Q: A lone histidine on a helix borders this site, which is otherwise made of strands and a proline-rich loop. The target is the universal stress protein UspA from Actinomycetes, and the binder is an antibody Fv.

Target sequence: MCIVVGHHASEEGRAALQHAHREAGLRGRPLVVVTGPGPVPPDARIPASADVVEIDMPDPADRVLRAAQDRDAELLVVGTRHRSAVGKFLLGSTAQRIVLEAACPVLVVKADPS

Starting design: VH: QVQLQESGPGLVKPSETLSLTCTVSGFSVDINVVHWVRQAPGKGLEWLGVIFPSGSTIYNTPFTSRLTISVDTSKNQFSLKLSSVTAADTAVYYCARQVDDTLLHWGQGTLVTVSS VL: EIVLTQSPDFQSVTPKEKVTITCRASQSVENMLHWYQQKPDQSPKLLIKHASTLMSGIPSRFSGSGSGTDFTLTINSLEAEDAATYYCQQFFLFPLTFGQGTKLEIK

Predicted starting complex, target first:
Amino acid sequence: MCIVVGHHASEEGRAALQHAHREAGLRGRPLVVVTGPGPVPPDARIPASADVVEIDMPDPADRVLRAAQDRDAELLVVGTRHRSAVGKFLLGSTAQRIVLEAACPVLVVKADPS
Amino acid sequence: QVQLQESGPGLVKPSETLSLTCTVSGFSVDINVVHWVRQAPGKGLEWLGVIFPSGSTIYNTPFTSRLTISVDTSKNQFSLKLSSVTAADTAVYYCARQVDDTLLHWGQGTLVTVSS
Amino acid sequence: EIVLTQSPDFQSVTPKEKVTITCRASQSVENMLHWYQQKPDQSPKLLIKHASTLMSGIPSRFSGSGSGTDFTLTINSLEAEDAATYYCQQFFLFPLTFGQGTKLEIK
């Protein structure tokens, strides 16, 4: 059983990664960070304890859903954009697919704008 | 008994590509998280990068444009290529195998000198 | 990147004395701080993992302490074979980083 999170170079991606790292620590579980092809940038703030897994699929949601299934994940962590000026919660298409299609619990992390 | 052995040419000309291999024995291929670390003569240790079993890599910032780390799992061999070398790349190069969250098993190191 | 600063850079020490080496991280690494020993012409050897856990086969005169940003390696009664360079290393975030090293010599 593990905690799964996708790497994404965005505020919400970094928030998801940080929160997934904390959850893995609290639960005493391995952290799996899912990437697309190519080297991971050194400024991605990848936890050194993570198992970094490349999955060569074009859709980021497919990558994390595949990893969660293959590894029997207990939790999948996904980030979402900050609320708009009118307060509406914005959930991108990748996060929506993950929430609806995951077979395990999904933790949705709201990125802190400050 | 896990063992790592670095190998490659001891001398490389400036502007050429430094190419090293690291052979791992004593453990199965499905746990091969391997790091490369170098040490210039009289200097400290410098982490270069890591390769995970899936083929994912992370390179240290100064090397992102010049470094390639790869694996041939059928041979338990890891490779490092560093392009466009200068005298500043003269160092002892180590491969180290990660166990849990430590670099536990180190090769003996191989000196690479960059000189005309 | 997480910078690790060791102190001192160099120390000449009399056998049987206590030696203290410090390592300061530029940001918290929690307990993900390791200590390595390197003797001349040898590869690094892991002494202590997770700030304070002594590796199998390492003499009990070695100990480590600290968490967060401030860490200490202690050799309680120095032996001649302890003359080496000591490095701290963080395993909290990539890129992995090492301290600049502390060289111990015997007087």

How do they meet?

A: The structures are predictions, and the binding outcomes are computed from them, not measured. Numbering is sequential along each chain, with no antibody scheme.

Heavy-chain CDR-H2 lies against the target strand from Val52 to Glu54 and reaches the target loop at Pro39 and Val40. Light-chain CDR-L3 follows that loop from Arg45 to Ala48 and touches the histidine, target His21. Each variant is made from and compared with the incumbent, the best design so far.

Q: Would the binder bind better or worse after heavy-chain Phe52Ile and Gln98Met? Phe52 rests on target Val52, while Gln98 in CDR-H3 grazes target Ala48.

A: Far worse, the prediction says. Ile52 still meets target Val52, but Met98 finds no lasting partner, and heavy-chain Ser54 and Ser56 lose strand contacts. A beta-branched residue may seat CDR-H2 poorly, though either edit could be responsible. Neither is kept.

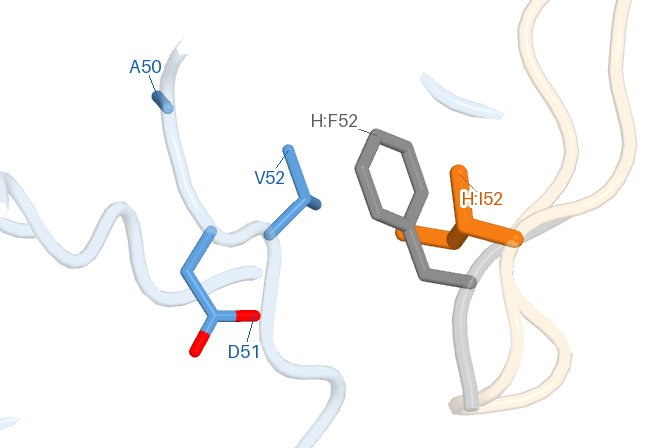
Heavy-chain Phe52Ile beside target Ala50, Asp51 and Val52, with the old side chain gray, the new one orange and target residues blue. Only one of the repeated predictions is pictured each time, with dashes for its possible hydrogen bonds; the description keeps to bonds found in a majority of the models.

Q: What's the verdict on heavy-chain Ser56Trp with light-chain Phe92Ser? Ser56 hydrogen-bonds to target Thr35 and the Glu54 backbone and touches Val52. Phe92 lies against target His21 and shares a backbone hydrogen bond with Ala48.

A: Unfavourable, with much weaker predicted binding. No reliable pose emerges. Tryptophan may overcrowd the strand, and serine gives up the ring that meets target His21.

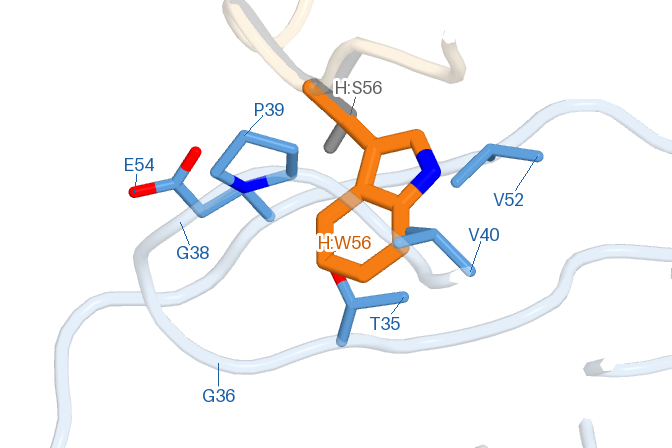
Heavy-chain Ser56Trp laid onto the incumbent's pose, near target Thr35, Val40, Val52 and Glu54.

Q: Light-chain Gln27 in CDR-L1 only brushes target Arg45, as light-chain Pro95 does target Pro42. Is Gln27Tyr with Pro95Val a neutral change?

A: No, it's predicted to be very detrimental, and the binder's placement becomes uncertain. Such faint contacts don't explain that. Proline restricts the backbone, so losing it may unsettle CDR-L3, but tyrosine could also contribute.

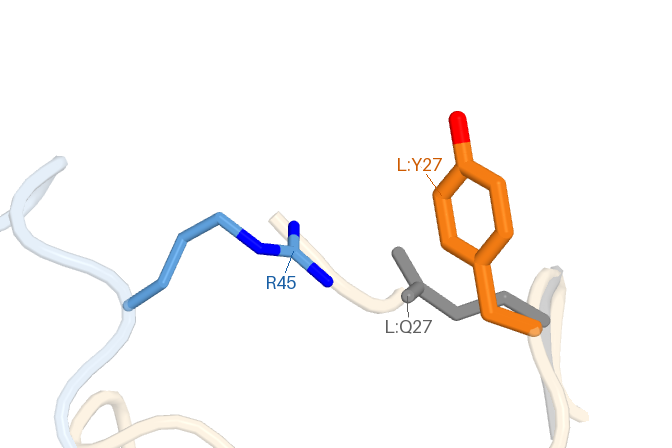
Light-chain Gln27Tyr superimposed on the incumbent's pose, beside target Arg45.

Q: Tell me whether heavy-chain Gly55Ser with light-chain Phe94Pro affects binding. Gly55 skims target Glu54. Phe94 covers target Ile46, Pro47 and Ala48, with a backbone hydrogen bond to Ile46.

A: It seems to: modelled binding weakens sharply. Pro94 retains only target Ala48, and Ser55 has no consistent contact. The pose shifts, moving heavy-chain Phe52 off target Val52 and onto Ser49, Ala50 and Asp51. Proline lacks an amide hydrogen, which plausibly disrupts the backbone pairing, although losing glycine may matter too.

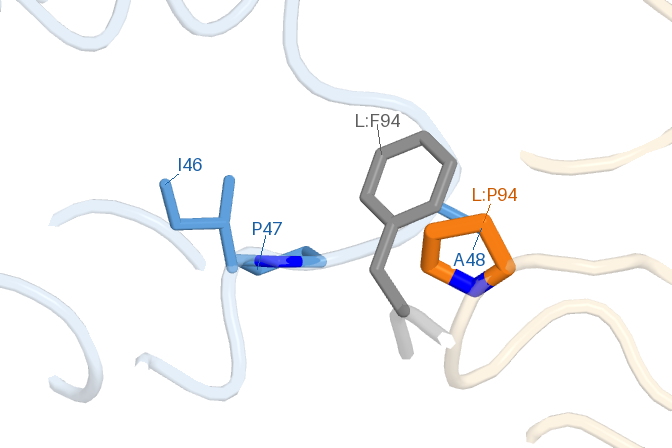
Light-chain Phe94Pro with target Ile46, Pro47 and Ala48.

Q: Rate heavy-chain Phe52Met with Thr57Trp as a modification. Phe52 sits on target Val52, and Thr57 pairs its backbone with that of target Val40.

A: Beneficial, by the prediction, and this variant becomes the incumbent. Met52 keeps target Val52, while Trp57 preserves the backbone bond and adds target Pro39. Heavy-chain Tyr59 gains target Val40 and Pro41, though heavy-chain Thr64 leaves Pro42. Either flexible methionine or the broad indole ring could be improving the fit.

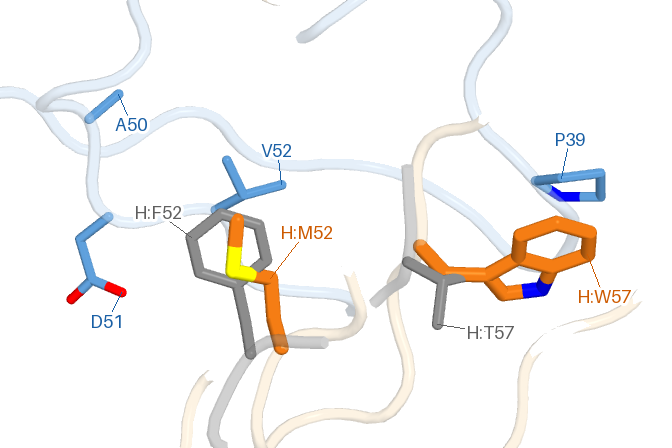
Heavy-chain Thr57Trp and Phe52Met with target Pro39, Ala50, Asp51 and Val52.

Q: Would binding be better or worse after heavy-chain Trp57Thr, which takes that ring off target Pro39?

A: Neither, it's expected to be similar, so the incumbent keeps Trp57. Thr57 still bonds to the target Val40 backbone, and heavy-chain Thr64 regains Pro42 as Tyr59 releases Val40. This variant differs from the start only by Met52, which points to methionine as the source of the earlier gain.

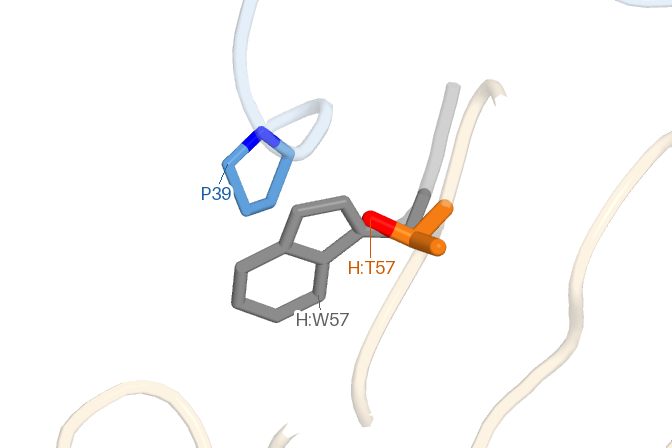
Heavy-chain Trp57Thr next to target Pro39.

Q: What's the verdict on heavy-chain Ser54Arg with light-chain Pro95Val? Ser54 touches target Val53 and hydrogen-bonds to the Glu54 backbone. Pro95 now rests against target Pro42.

A: Strongly unfavourable for predicted binding, with no dependable pose. Arginine may be too long to replace a hydroxyl so near the strand. Pro95Val has now appeared in two poor variants, but never alone.

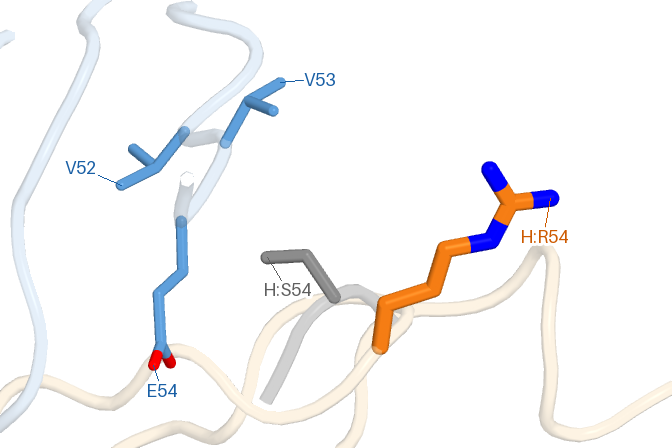
Heavy-chain Ser54Arg placed on the incumbent's pose, by target Val52, Val53 and Glu54.

Q: Is light-chain Phe92Trp with Phe94Leu neutral as far as binding goes? Phe92 meets target His21 and Ala48, and Phe94 spans target Ile46 to Ala48.

A: Yes, about neutral as modelled, and the incumbent stands. Trp92 still meets target His21, and Leu94 holds Ile46 and Ala48 without reaching Pro47. Both keep their backbone hydrogen bonds, suggesting that other hydrophobic side chains can serve while that pairing survives.

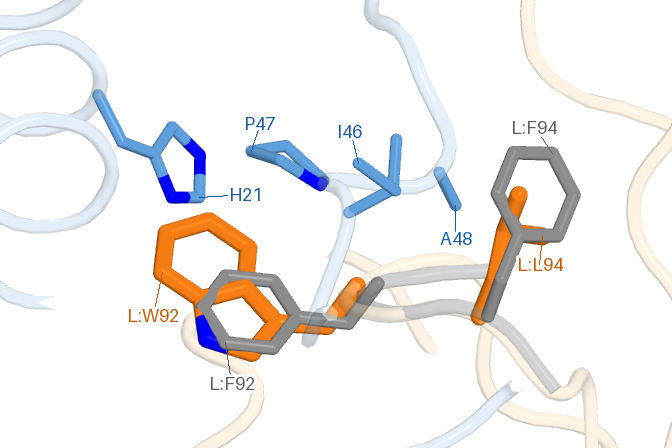
Light-chain Phe94Leu and Phe92Trp with target His21, Ile46, Pro47 and Ala48.

Q: Tell me whether heavy-chain Tyr59Arg with light-chain Phe91Arg affects binding. Tyr59 runs along target Pro39 to Pro42, bonding to the Val40 backbone, and Phe91 touches target Ala48.

A: It seems to: predicted binding weakens greatly. Arg59 keeps only target Pro39. Arg91 stays on target Ala48 and even adds a hydrogen bond to its backbone. Charged groups probably suit these nonpolar surfaces poorly, though the cost can't be divided between the edits.

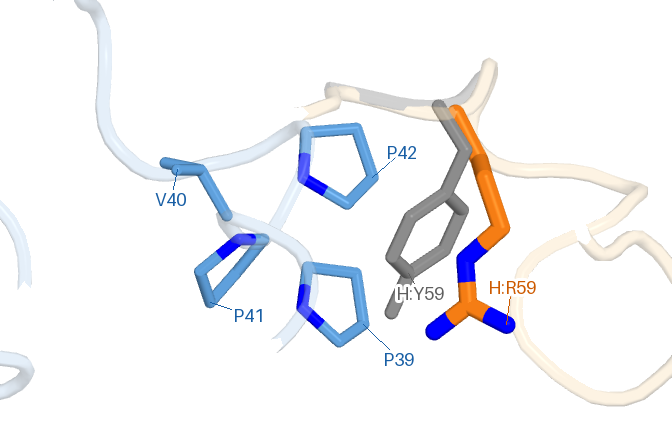
Heavy-chain Tyr59Arg along target Pro39, Val40, Pro41 and Pro42.

Q: Rate heavy-chain Tyr59Phe, on that same target stretch from Pro39 to Pro42.

A: Neutral, most likely, for computed binding, so tyrosine stays. Phe59 reproduces the packing and the backbone bond to target Val40. The hydroxyl looks dispensable, as one might expect for a ring lying against prolines.

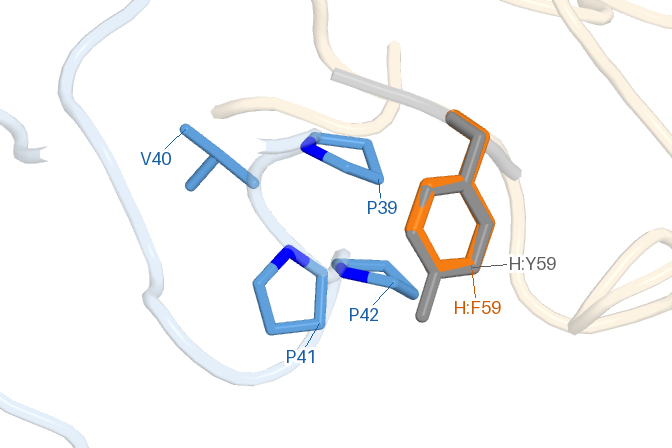
Heavy-chain Tyr59Phe beside target Pro39 through Pro42.

Q: Characterise the outcome of heavy-chain Ser56Ala. In the incumbent, Ser56 hydrogen-bonds to target Thr35 and lies against Glu54, with a backbone hydrogen bond there too.

A: Improved binding is predicted, and Ala56 joins the incumbent. It nestles against target Val52 and Glu54 without those hydrogen bonds. A hydroxyl must shed water to enter an interface, and serine's bonds may not repay that cost here, whereas a methyl group is easy to bury.

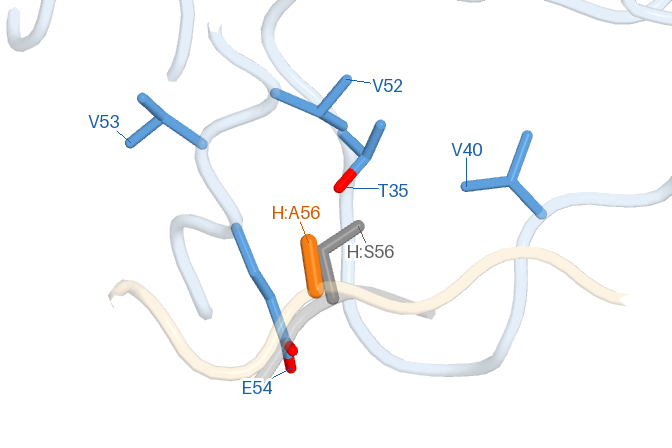
Heavy-chain Ser56Ala among target Thr35, Val40, Val52, Val53 and Glu54.

Q: Would binding be better or worse after heavy-chain Ser54Arg with light-chain Phe92Leu? Ser54 bonds to the target backbone at Val52 and Glu54 and touches Val53. Phe92 meets target His21 and Ala48.

A: Worse, apparently, in the prediction. Arg54 loses serine's strand contacts and comes near target Arg71, where like charges may repel. Leu92 keeps the backbone bond to target Ala48 but misses His21. Either loss could contribute.

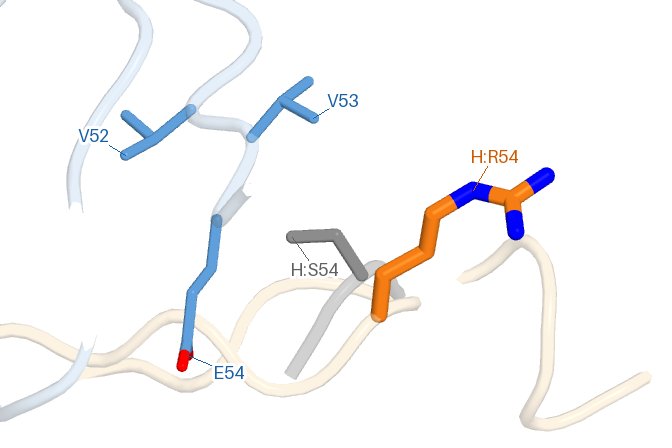
Heavy-chain Ser54Arg near target Val52, Val53 and Glu54.

Q: What's the verdict on heavy-chain Trp57Met with light-chain Leu93Arg? Trp57 contacts target Pro39 and the Val40 backbone, while Leu93 leans on target Arg45 and Pro47.

A: Unfavourable, with far weaker binding expected and no trustworthy pose. Since heavy-chain position 57 tolerates threonine, suspicion falls on placing a positive charge beside target Arg45, but the edits aren't separated.

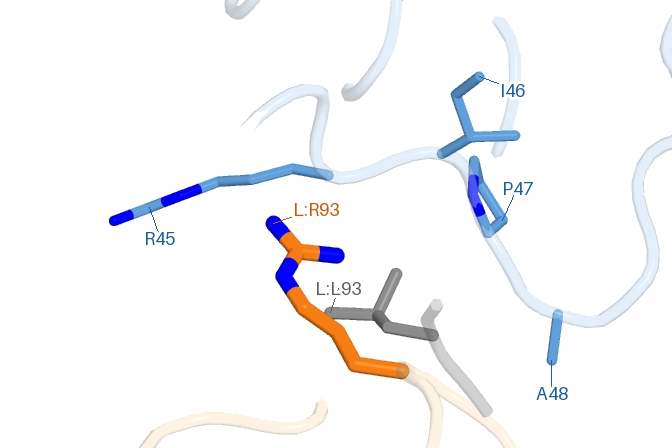
Light-chain Leu93Arg with target Arg45, Ile46, Pro47 and Ala48.

Q: Is heavy-chain Trp57Thr with Asp101Asn a neutral change? Trp57 has those same contacts with target Pro39 and Val40, and Asp101 in CDR-H3 has no stable partner.

A: No, it's predicted to be beneficial, and both edits enter the incumbent. Asn101 reaches target Ser49, and Thr57 keeps the backbone bond. Heavy-chain Thr61 and Thr64 settle on target Pro42, while Tyr59 gives up Val40 and Pro41. Trp57Thr alone is neutral in an earlier background, so the uncharged asparagine is the likelier contributor.

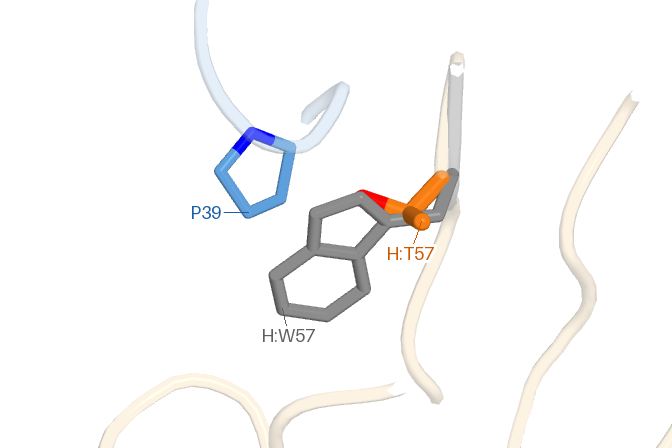
Heavy-chain Trp57Thr beside target Pro39.

Q: Tell me whether light-chain Met55Gln with Phe92Trp affects binding. Met55 in CDR-L2 makes no regular target contact, and Phe92 engages target His21 and Ala48.

A: It doesn't appear to in the prediction, so neither edit is kept. Gln55 also lacks a partner, and Trp92 preserves phenylalanine's contacts. Either aromatic ring seems adequate against the histidine.

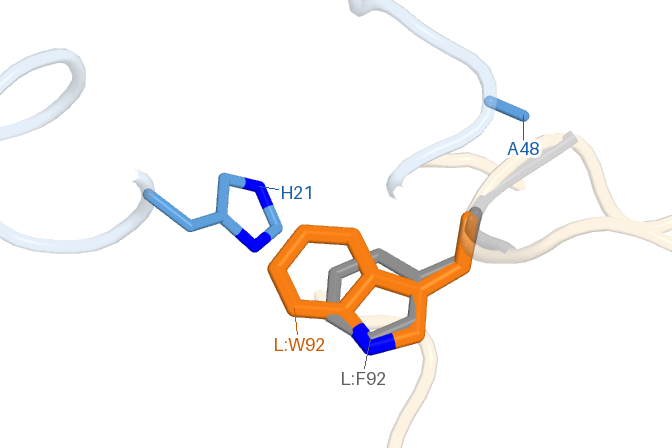
Light-chain Phe92Trp with target His21 and Ala48.

Q: Rate heavy-chain Met52Phe with Ala56Asn. Both existing residues touch target Val52, and Ala56 also meets target Glu54.

A: Very harmful to modelled binding, most likely. Those contacts persist, and Asn56 adds a hydrogen bond to target Thr35. However, heavy-chain Ser54 loses target Val53 and its bond to the Val52 backbone. Bulkier neighbours may lever it off the strand, consistent with the earlier preferences for methionine and alanine.

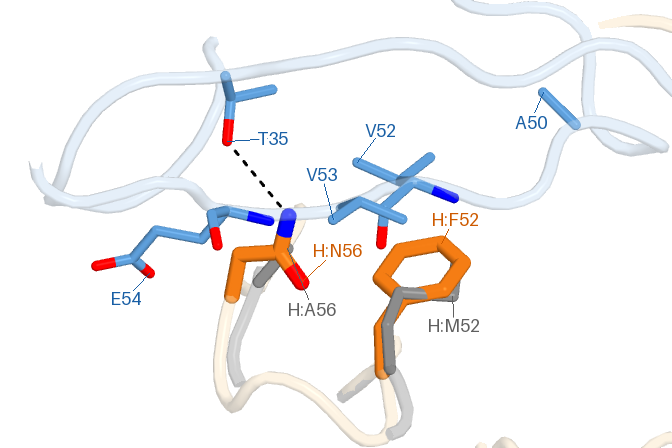
Heavy-chain Ala56Asn and Met52Phe with target Thr35, Ala50, Val52, Val53 and Glu54.

Q: Characterise the outcome of light-chain Pro95Ile. In the incumbent, the proline only grazes target Pro42.

A: Severely impaired binding is predicted, with no well-defined pose. So slight a contact can't account for that. This edit stands alone, and both Pro95Val variants also fare badly, so proline probably holds CDR-L3 in the shape its neighbours need to pair with the target.

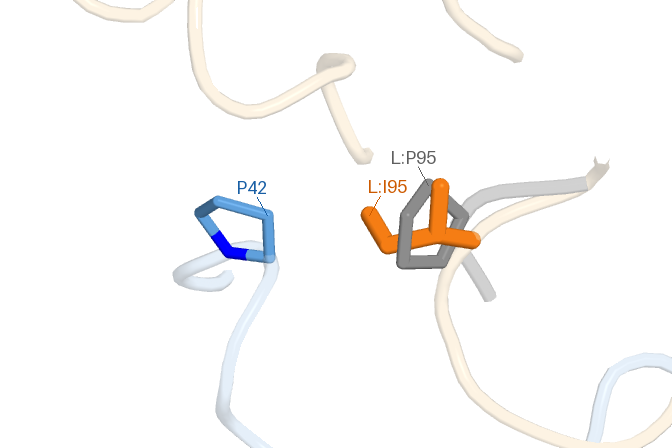
Light-chain Pro95Ile overlaid on the incumbent's pose, near target Pro42.

Q: Which design comes out best overall?

A: The incumbent with heavy-chain Phe52Met, Ser56Ala and Asp101Asn. Heavy-chain position 57 is threonine again, and the light chain is unchanged. Its interface is confidently modelled, and its predicted binding is far better than the starting design's.

Final design: VH: QVQLQESGPGLVKPSETLSLTCTVSGFSVDINVVHWVRQAPGKGLEWLGVIMPSGATIYNTPFTSRLTISVDTSKNQFSLKLSSVTAADTAVYYCARQVDNTLLHWGQGTLVTVSS VL: EIVLTQSPDFQSVTPKEKVTITCRASQSVENMLHWYQQKPDQSPKLLIKHASTLMSGIPSRFSGSGSGTDFTLTINSLEAEDAATYYCQQFFLFPLTFGQGTKLEIK

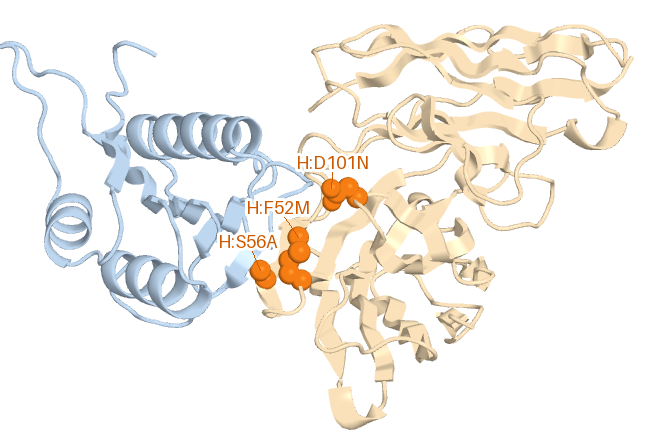
The whole final complex, with the target pale blue, the binder pale orange and side chains that differ from the start as orange spheres.

Q: What does this target want from a binder?

A: Along the target strand from Val52 to Glu54, the predictions favour flexible, nonpolar heavy-chain Met52, small hydrogen-bonding Ser54 and compact Ala56. Against the target loop, heavy-chain position 57 bonds through its backbone with either threonine or tryptophan, and position 59 suits an aromatic ring. Heavy-chain Ile58 touches target Val40 and Ile46 but is never varied. Neutral heavy-chain Asn101 appears useful by target Ser49.

On the light-chain side, they favour nonpolar Phe91 and Leu93, an aromatic residue at 92 against target His21, phenylalanine or leucine at 94, and proline at 95. Backbone pairing with target Ile46 and Ala48 is worth preserving.

The clearest thing to avoid is replacing light-chain Pro95. With less certainty, because the edits come in pairs, the predictions also disfavour bulk at heavy-chain 56, proline at light-chain 94, and arginine at heavy-chain 54 or 59 or light-chain 91 or 93. Overall, they favour snug nonpolar packing and hydrogen bonds to the target's backbone.